Designing a nanobody against a bacterial DUF2442 protein

The target was a bacterial protein containing a DUF2442 domain, and the sequence used may be just one domain of it.

Target sequence: MLKVKKVQPNRNLTLNVELSDGRVGAFDMKPFVNKGVFVVLHDYDNFKKVRPFLSGVVWDNGADLSADTISCGLLSPNFKHSQDRVTKF

The binder was a 112-residue nanobody, numbered here sequentially rather than by an antibody scheme.

Starting design: EVQLVESGGGLVQAGGSLRLSCVASGINFNLNWAAWYRQPPGNERDWVATIIDDSTNYADSVKGRFTVSRDNAKNTLYLQMNSLEPEDTATYYCWDVNNQIWGQGTLVTVSS

Computed backbone of the complex, before any changes:
């Protein structure tokens, strides 16, 4: 099961993320902070209060994102071979 | 602005060791979220190792042979490579997650 292992908030409204499959990258929250429960995250004092929770991340106000959502939008180098450890050269 | 420069590559015989360096320069950076990748000749870039704060992770193919480390005072990321094999031949790149930038790469050639 894919999980967020580590998350670090950045002042430019991105998250540095390490996933359980070894991927590391940045996730851009700017498209999300105009919607519903995420709106308060425009304020960095709120945005910085993020932590891994269940398989994804959660903020103190209860907003959350799944690991799958983060994975689909993660800005990282091509990781195909590192995710398939048993077949990797 | 922000630049990463890899060095330390070269020709080495199988079983040998090399230490690669990646020096970061520019405004407001740190290498707390960084990784090493390598690109074998004619192939895609492959993940080698990640260092996040004090936590490290390695590709299975290099576990026990490679060690990533960081010297924050010198803004330098290191990759210690031991027990090198011909399959380790590649151009090695460092990657900074925060700035989403690569270095220019340093070539490692392992002869049998």
């Amino acid at each position: 099961m894919l999980k967020v292992k580590k998350v670090q908030p950045n002042r430019n409204l991105t998250l540095n993320v390490e996933l359980s499959d070894g991927r590391v990258g940045a996730f851009d929250m700017k498209p999300f902070v105009n919607k519903g429960v995420f709106v308060v995250l425009h304020d960095y004092d709120n945005f910085k209060k993020v932590r891994p929770f269940l398989s994804g991340v959660v903020w103190d106000n209860g907003a959350d994102l799944s690991a799958d959502t983060i994975s689909c939008g993660l800005l990282s180098p091509n990781f195909k071979h590192s995710q398939d450890r048993v077949t990797k050269f | 602005e922000v630049q990463l420069v890899e060095s330390g590559g070269g020709l080495v015989q199988a079983g040998g060791s090399l230490r690669l360096s990646c020096v970061a320069s520019g405004i407001n950076f740190n290498l707390n979220w960084a990784a090493w990748y390598r690109q074998p000749p004619g192939n895609e870039r492959d993940w080698v190792a990640t260092i996040i704060d004090d936590s490290t992770n390695y590709a299975d193919s290099v576990k026990g042979r490679f060690t990533v480390s960081r010297d924050n005072a010198k803004n330098t990321l290191y990759l210690q490579m031991n027990s090198l094999e011909p399959e380790d031949t590649a151009t090695y790149y460092c990657w900074d997650v925060n700035n989403q930038i690569w270095g220019q790469g340093t070539l490692v050639t392992v002869s049998s």

The site comprised target strands running through Lys5–Gln8, Asn16–Glu18 and Val24–Ala26, nearby Asn10, and a loop around Pro77. All structures and binding effects described here were predicted by computation, not measured in a laboratory. Each variant was made from the best design so far and compared with it.

1. We began with Thr50→Val in CDR2, where the threonine packed against the target's Val24. With this mutation applied, predicted binding stayed about flat, and we kept the starting design. Valine only grazed Val24, but its similar branched shape probably made it an adequate substitute.

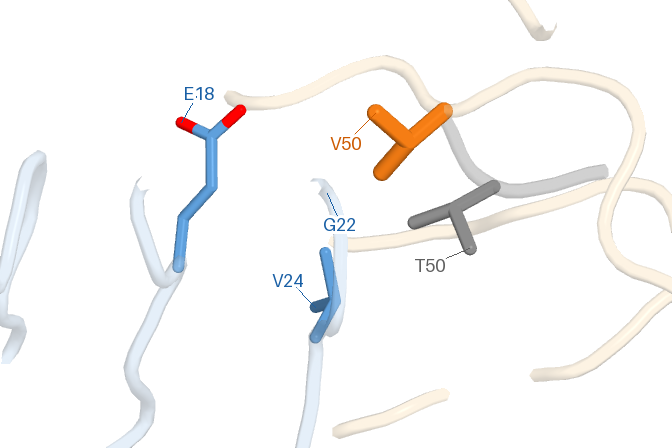
Thr50→Val near the target's Glu18, Gly22 and Val24, with the old side chain gray, the new one orange and target residues blue. Dashes in these pictures mark polar contacts in a single prediction; some don't hold up in repeat predictions, and the text doesn't count them.

2. Trp33→Phe altered CDR1, where the tryptophan lay across the target's Lys6, Val7, Gln8, Asn16, Val17, Glu18 and Val24 and hydrogen-bonded to Gln8. Predicted binding deteriorated, and the mutation was dropped. No reliable pose emerged, perhaps because the smaller ring could not cover that broad patch.

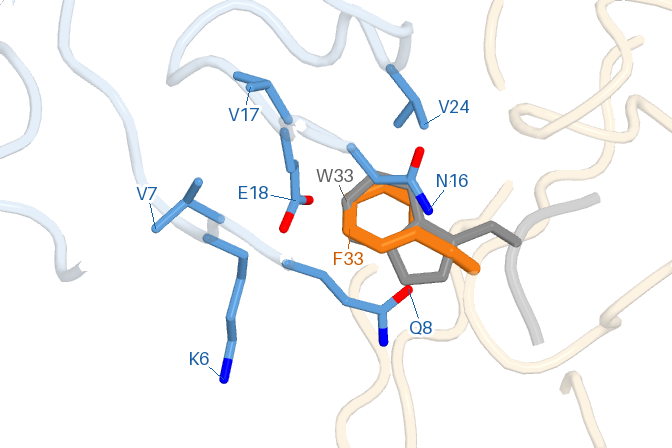
Trp33→Phe with the target's Lys6–Gln8, Asn16–Glu18 and Val24.

3. Trp33→Asn/Asp53→Lys/Asn57→Gly replaced the same tryptophan and two CDR2 residues: Asp53 brushed the target's Lys6, and Asn57 hydrogen-bonded to its Glu18. Our calculations indicated that the combination disfavored complex formation, so we discarded it. The binder's placement became uncertain. Losing the large ring was a plausible cause, though the three effects could not be separated.

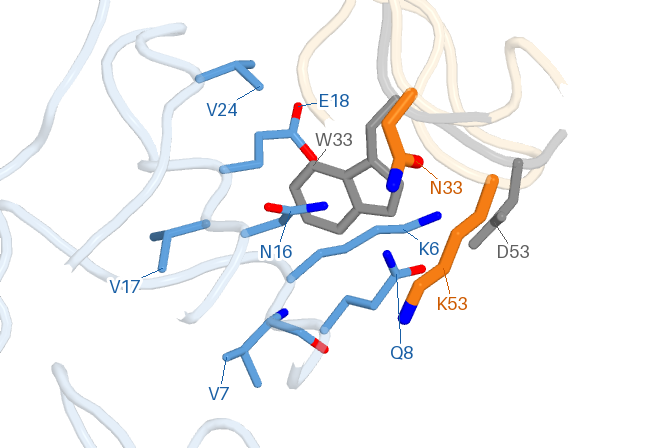
Trp33→Asn/Asp53→Lys laid onto the earlier pose, with the target's Lys6–Gln8, Asn16–Glu18 and Val24.

4. In CDR3, Asn98→Glu replaced a residue that hydrogen-bonded to the target's Asn16. The mutation made the nanobody bind far better in the model, and this variant became the best design so far. Glu98 packed against the target's Asn10, the pose shifted, and the binder's Ile52 left the target's Lys6. The longer side chain may have allowed a better overall fit by reaching Asn10.

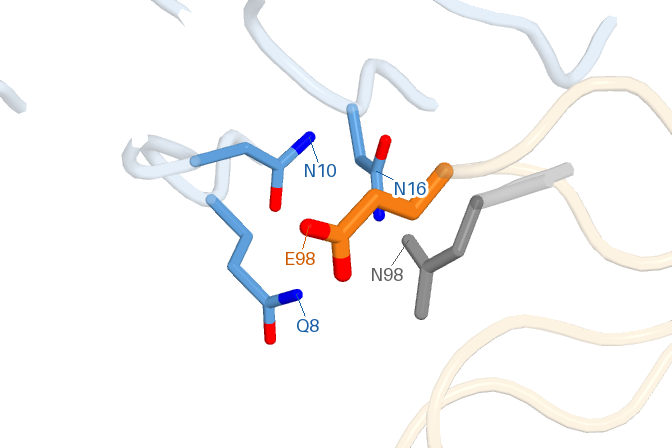
Asn98→Glu with the target's Gln8, Asn10 and Asn16.

5. Now, with Glu98 in place, came Trp33→Phe again, the tryptophan still spanning the same target strands. Predicted binding got far worse, and Trp33 stayed. Phenylalanine touched the target's Gln8, Asn16, Val17 and Val24, but lost Lys6, Val7, Glu18 and the hydrogen bond. The binder's Ile52 regained Lys6, apparently too little to make up for the reduced coverage.

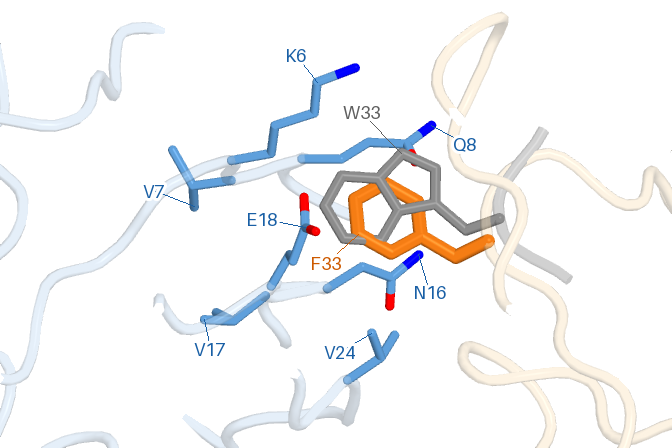
Trp33→Phe in the Glu98 design, with the target's Lys6–Gln8, Asn16–Glu18 and Val24.

6. Trp33→His exchanged that broadly packed ring system, which hydrogen-bonded to the target's Gln8, for a small polar ring. Once this was applied, computed binding went down sharply, and we set it aside. The model found no dependable pose. Histidine can donate a hydrogen bond too, so the missing ingredient was probably surface area.

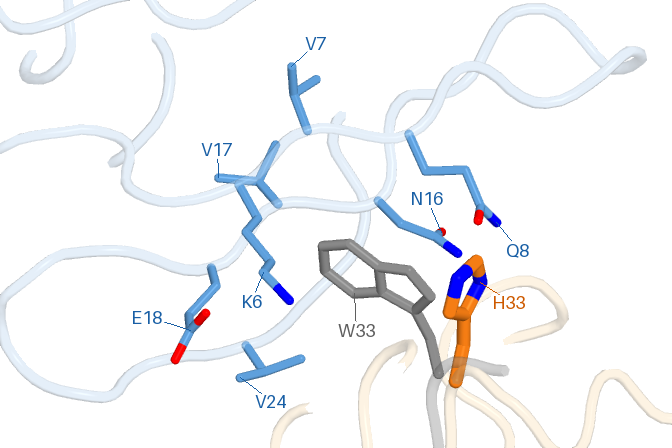
Trp33→His laid onto the earlier pose, with the target's Lys6–Gln8, Asn16–Glu18 and Val24.

7. Thr50→Ser trimmed a methyl group from a residue that by now only grazed the target's Val24. Predicted binding deteriorated greatly, so threonine remained. Serine made no lasting contact with the target. So faint a loss hardly explained the result, although the earlier tolerance of valine suggested that a branched side chain helped here.

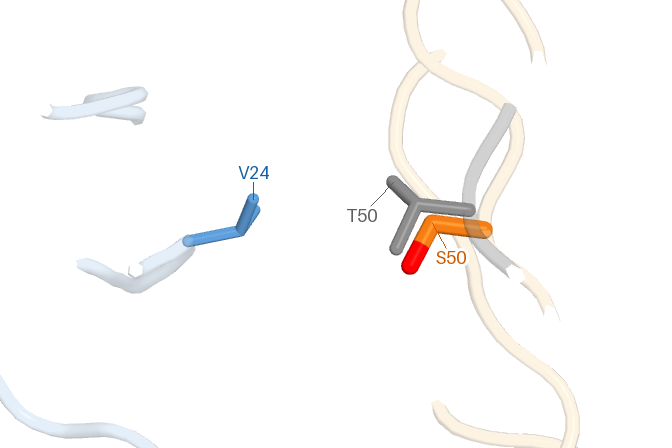
Thr50→Ser beside the target's Val24.

8. Glu98→Asp shortened the side chain resting on the target's Asn10 while preserving its charge. Our calculations indicated that this strongly disfavored the complex, and we retained Glu98. Aspartate hydrogen-bonded to the target's Asn16, as the original asparagine had, and the pose shifted. The binder's Trp47 and Thr50 gained packing, but its Ile52 left the target's Val24, and its Gln100 lost a hydrogen bond to the target's Leu75 backbone. Reach, rather than charge alone, seemed to matter.

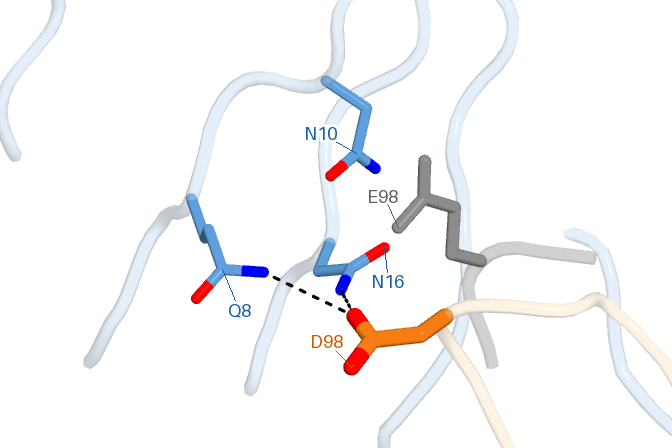
Glu98→Asp with the target's Gln8, Asn10 and Asn16.

9. Trp33→Ser removed the rings lying across the target's strands altogether. The mutation was predicted to make the nanobody bind far worse and was not kept. Serine hydrogen-bonded to the target's Gln8 and Asn16 but packed only on Asn16. Those bonds, even with new packing by the binder's Arg45, Thr50 and Ile52, apparently could not replace a wide, flat surface.

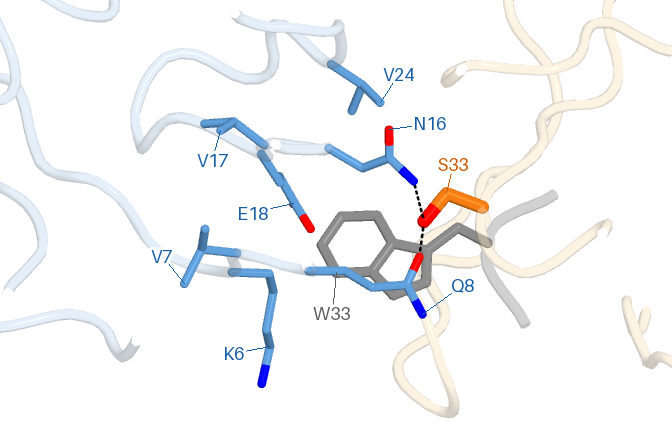
Trp33→Ser with the target's Lys6–Gln8, Asn16–Glu18 and Val24.

10. Next came Asp53→Phe, at a residue in light contact with the target's Lys6 and Gln8. Here modelled binding got much worse, and we dropped the mutation. No convincing pose was found. A bulky nonpolar ring probably suited these polar neighbors less well than an acid did.

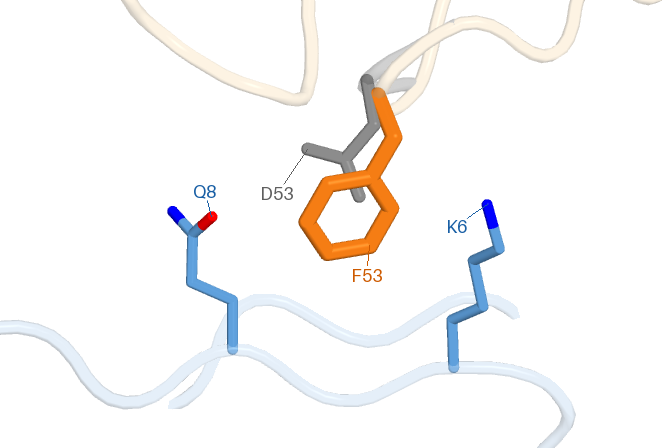
Asp53→Phe laid onto the earlier pose, with the target's Lys6 and Gln8.

11. Trp95→Tyr/Val97→Glu/Glu98→Ile reworked CDR3. Trp95 had packed on the target's Val24, Ser76 and Pro77, Val97 on its Asn16 and Gly25, and Glu98 on its Asn10. With all three mutations applied, predicted binding fell steeply, and none was carried forward. The pose was too uncertain to assign contacts. Shrinking a ring or charging a packed position might have hurt, but no single mutation could be blamed.

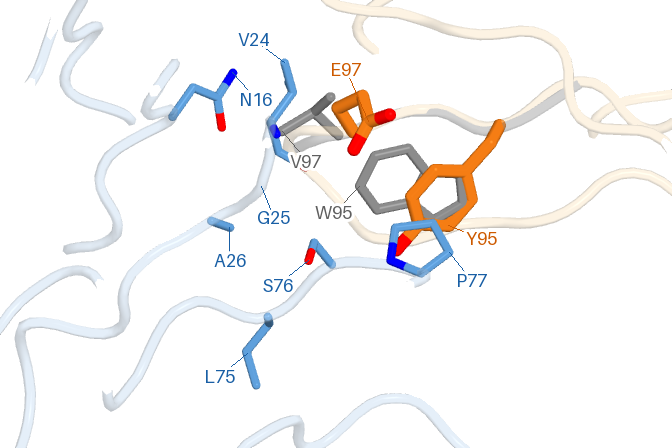
Trp95→Tyr/Val97→Glu laid onto the earlier pose, with the target's Asn16, Val24–Ala26 and Leu75–Pro77.

12. Leu31→Lys/Asp53→Glu/Asn57→Arg spanned CDR1 and CDR2. Leu31 had no stable target contact, Asp53 skimmed the target's Lys6 and Gln8, and Asn57 skimmed its Glu18. Predicted binding improved, making this the best design so far. The Lys31 backbone and Glu53 both hydrogen-bonded to the target's Gln8, while Arg57 formed a salt bridge with its Glu18, though close to its like-charged Lys5 and Lys6. The binder's Thr50 and Val97 gained packing, Trp33 lost its hydrogen bond, and Ile52 left the target's Val24. The new polar pairings probably outweighed the costs, but the credit belonged to the set.

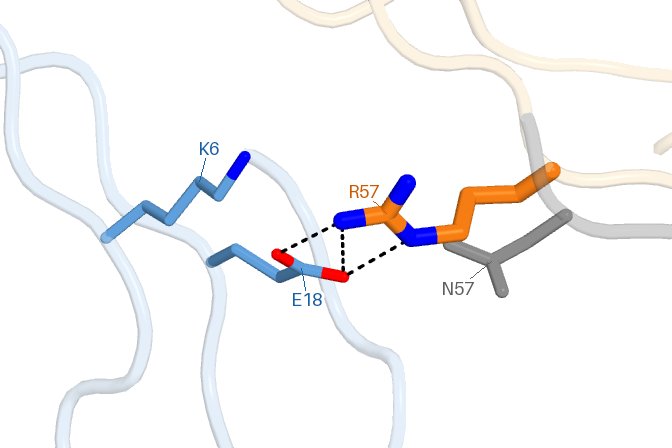
Asn57→Arg with the target's Lys6 and Glu18.

13. Ser55→Thr added a methyl group to a CDR2 residue that hydrogen-bonded to the target's Lys6. Our calculations indicated that it disfavored complex formation, so it was rejected. Threonine scarcely reached Lys6. The binder's Arg57 no longer sat near that lysine, but its Glu53 lost the bond to the target's Gln8. The branch may have disturbed the loop's polar contacts.

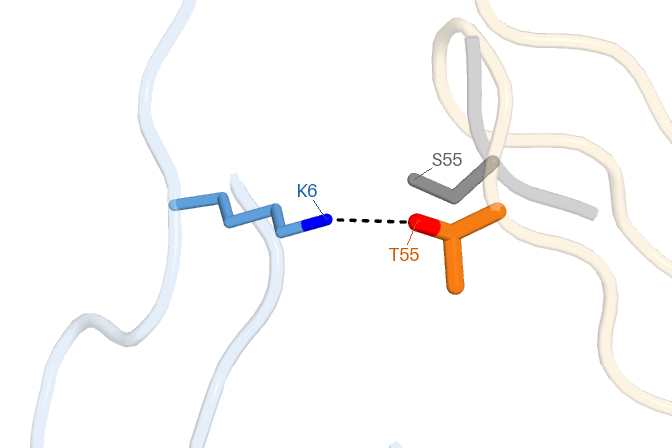
Ser55→Thr beside the target's Lys6.

14. Val97→Thr placed a hydroxyl on a CDR3 side chain packed against the target's Asn16, Gly25 and Ala26. This made the nanobody bind far worse in the prediction, and valine stayed. Threonine touched the same residues, so the contacts offered no explanation. One possibility was the cost of shielding a hydroxyl from water without giving it a partner.

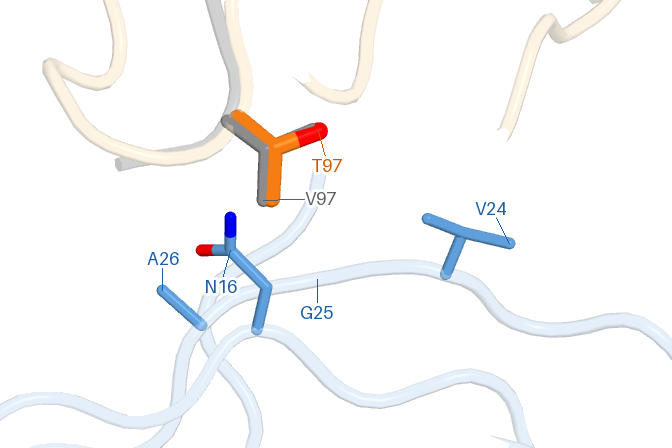
Val97→Thr with the target's Asn16 and Val24–Ala26.

15. We then came to Ser55→Glu, again replacing the serine hydrogen-bonded to the target's Lys6. Predicted binding got better, and this variant became the best design so far. Glu55 formed a salt bridge with Lys6, the binder's Ile52 packed against that lysine again, and its Arg57 was no longer close to it. Threonine had also relieved that repulsion, so the charge pairing was the likelier source of the gain.

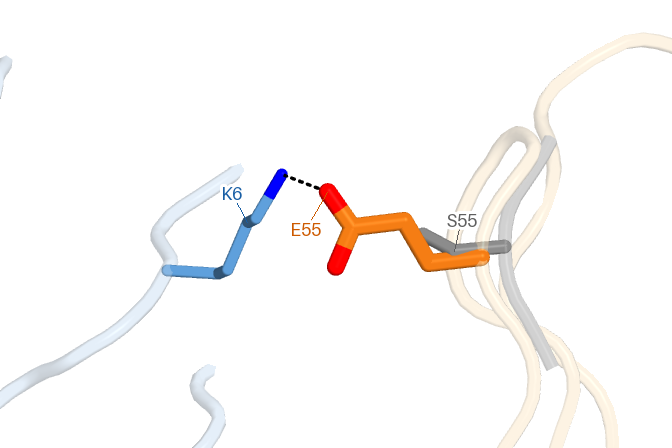
Ser55→Glu beside the target's Lys6.

16. Ile52→Met changed a CDR2 residue packed against the target's Lys6 and Glu18. With it applied, computed binding was roughly unchanged, and we kept isoleucine. Methionine touched the same pair, suggesting that either nonpolar side chain could lie along their carbon stems.

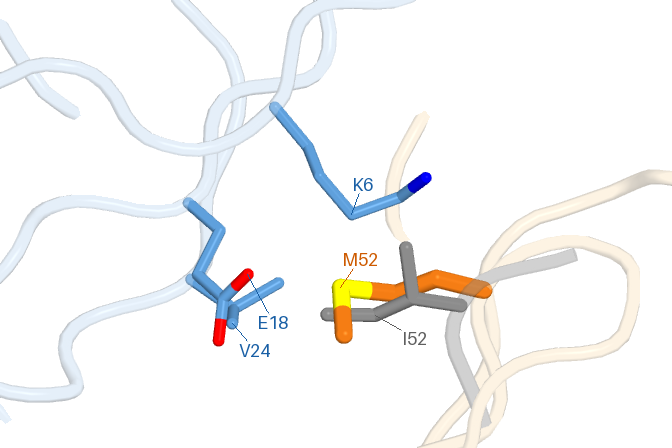
Ile52→Met with the target's Lys6, Glu18 and Val24.

17. Glu53→Asp/Glu55→Ala/Arg57→Asn changed the residues paired with the target's Gln8, Lys6 and Glu18, respectively. Predicted binding deteriorated greatly, and the variant was discarded. Asp53 took over the salt bridge to Lys6, Ala55 made no persistent contact, Asn57 only brushed Glu18, and the binder's Ile52 regained the target's Val24. One salt bridge apparently could not replace the wider network, although individual effects remained unresolved.

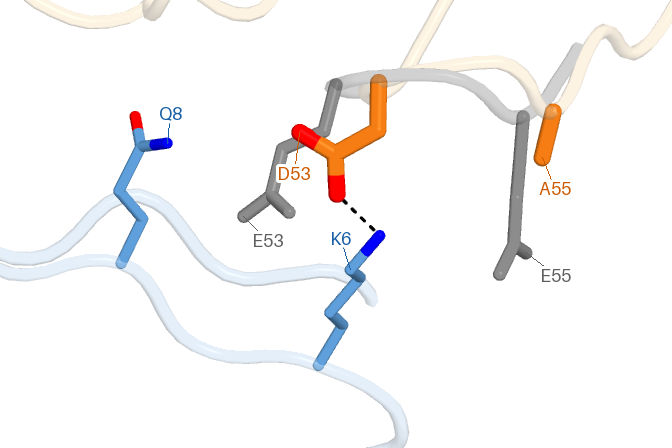
Glu53→Asp/Glu55→Ala with the target's Lys6 and Gln8.

The best design overall was variant 15, carrying Leu31→Lys/Asp53→Glu/Ser55→Glu/Asn57→Arg/Asn98→Glu. It was predicted to bind far better than the starting design, with a confidently modelled interface.

Final design: EVQLVESGGGLVQAGGSLRLSCVASGINFNKNWAAWYRQPPGNERDWVATIIEDETRYADSVKGRFTVSRDNAKNTLYLQMNSLEPEDTATYYCWDVENQIWGQGTLVTVSS

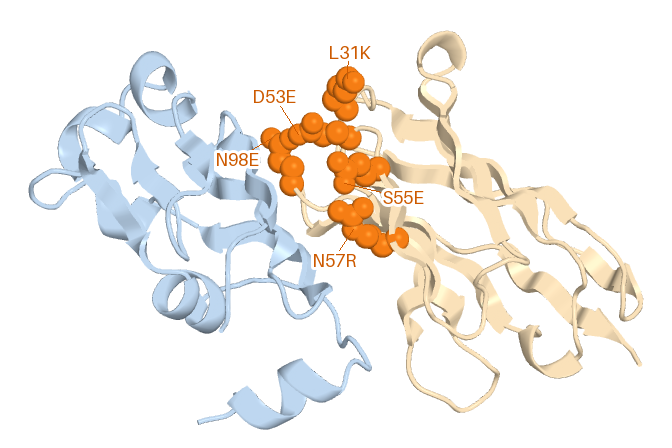
The whole final complex, with the target pale blue, the binder pale orange and side chains that differ from the start as orange spheres.

So what did this target want? The predictions favored a core of tryptophan at binder position 33, covering the target's strands, and nonpolar valine at 97, against its Gly25 and Ala26. Position 50 accepted branched threonine or valine, and 52 accepted isoleucine or methionine. Around this core they favored long, charged side chains: Glu98 reaching the target's Asn10, Glu55 pairing with its Lys6 and, supported only as a group, Lys31 and Glu53 at its Gln8 with Arg57 at its Glu18. The binder's Tyr37, Trp95, Gln100 and Trp102 held the target's Leu75–Pro77 loop, though none was tested alone. The predictions argued against smaller residues at 33, serine at 50, phenylalanine at 53, threonine at 55 or 97, and shortening the glutamate at 98.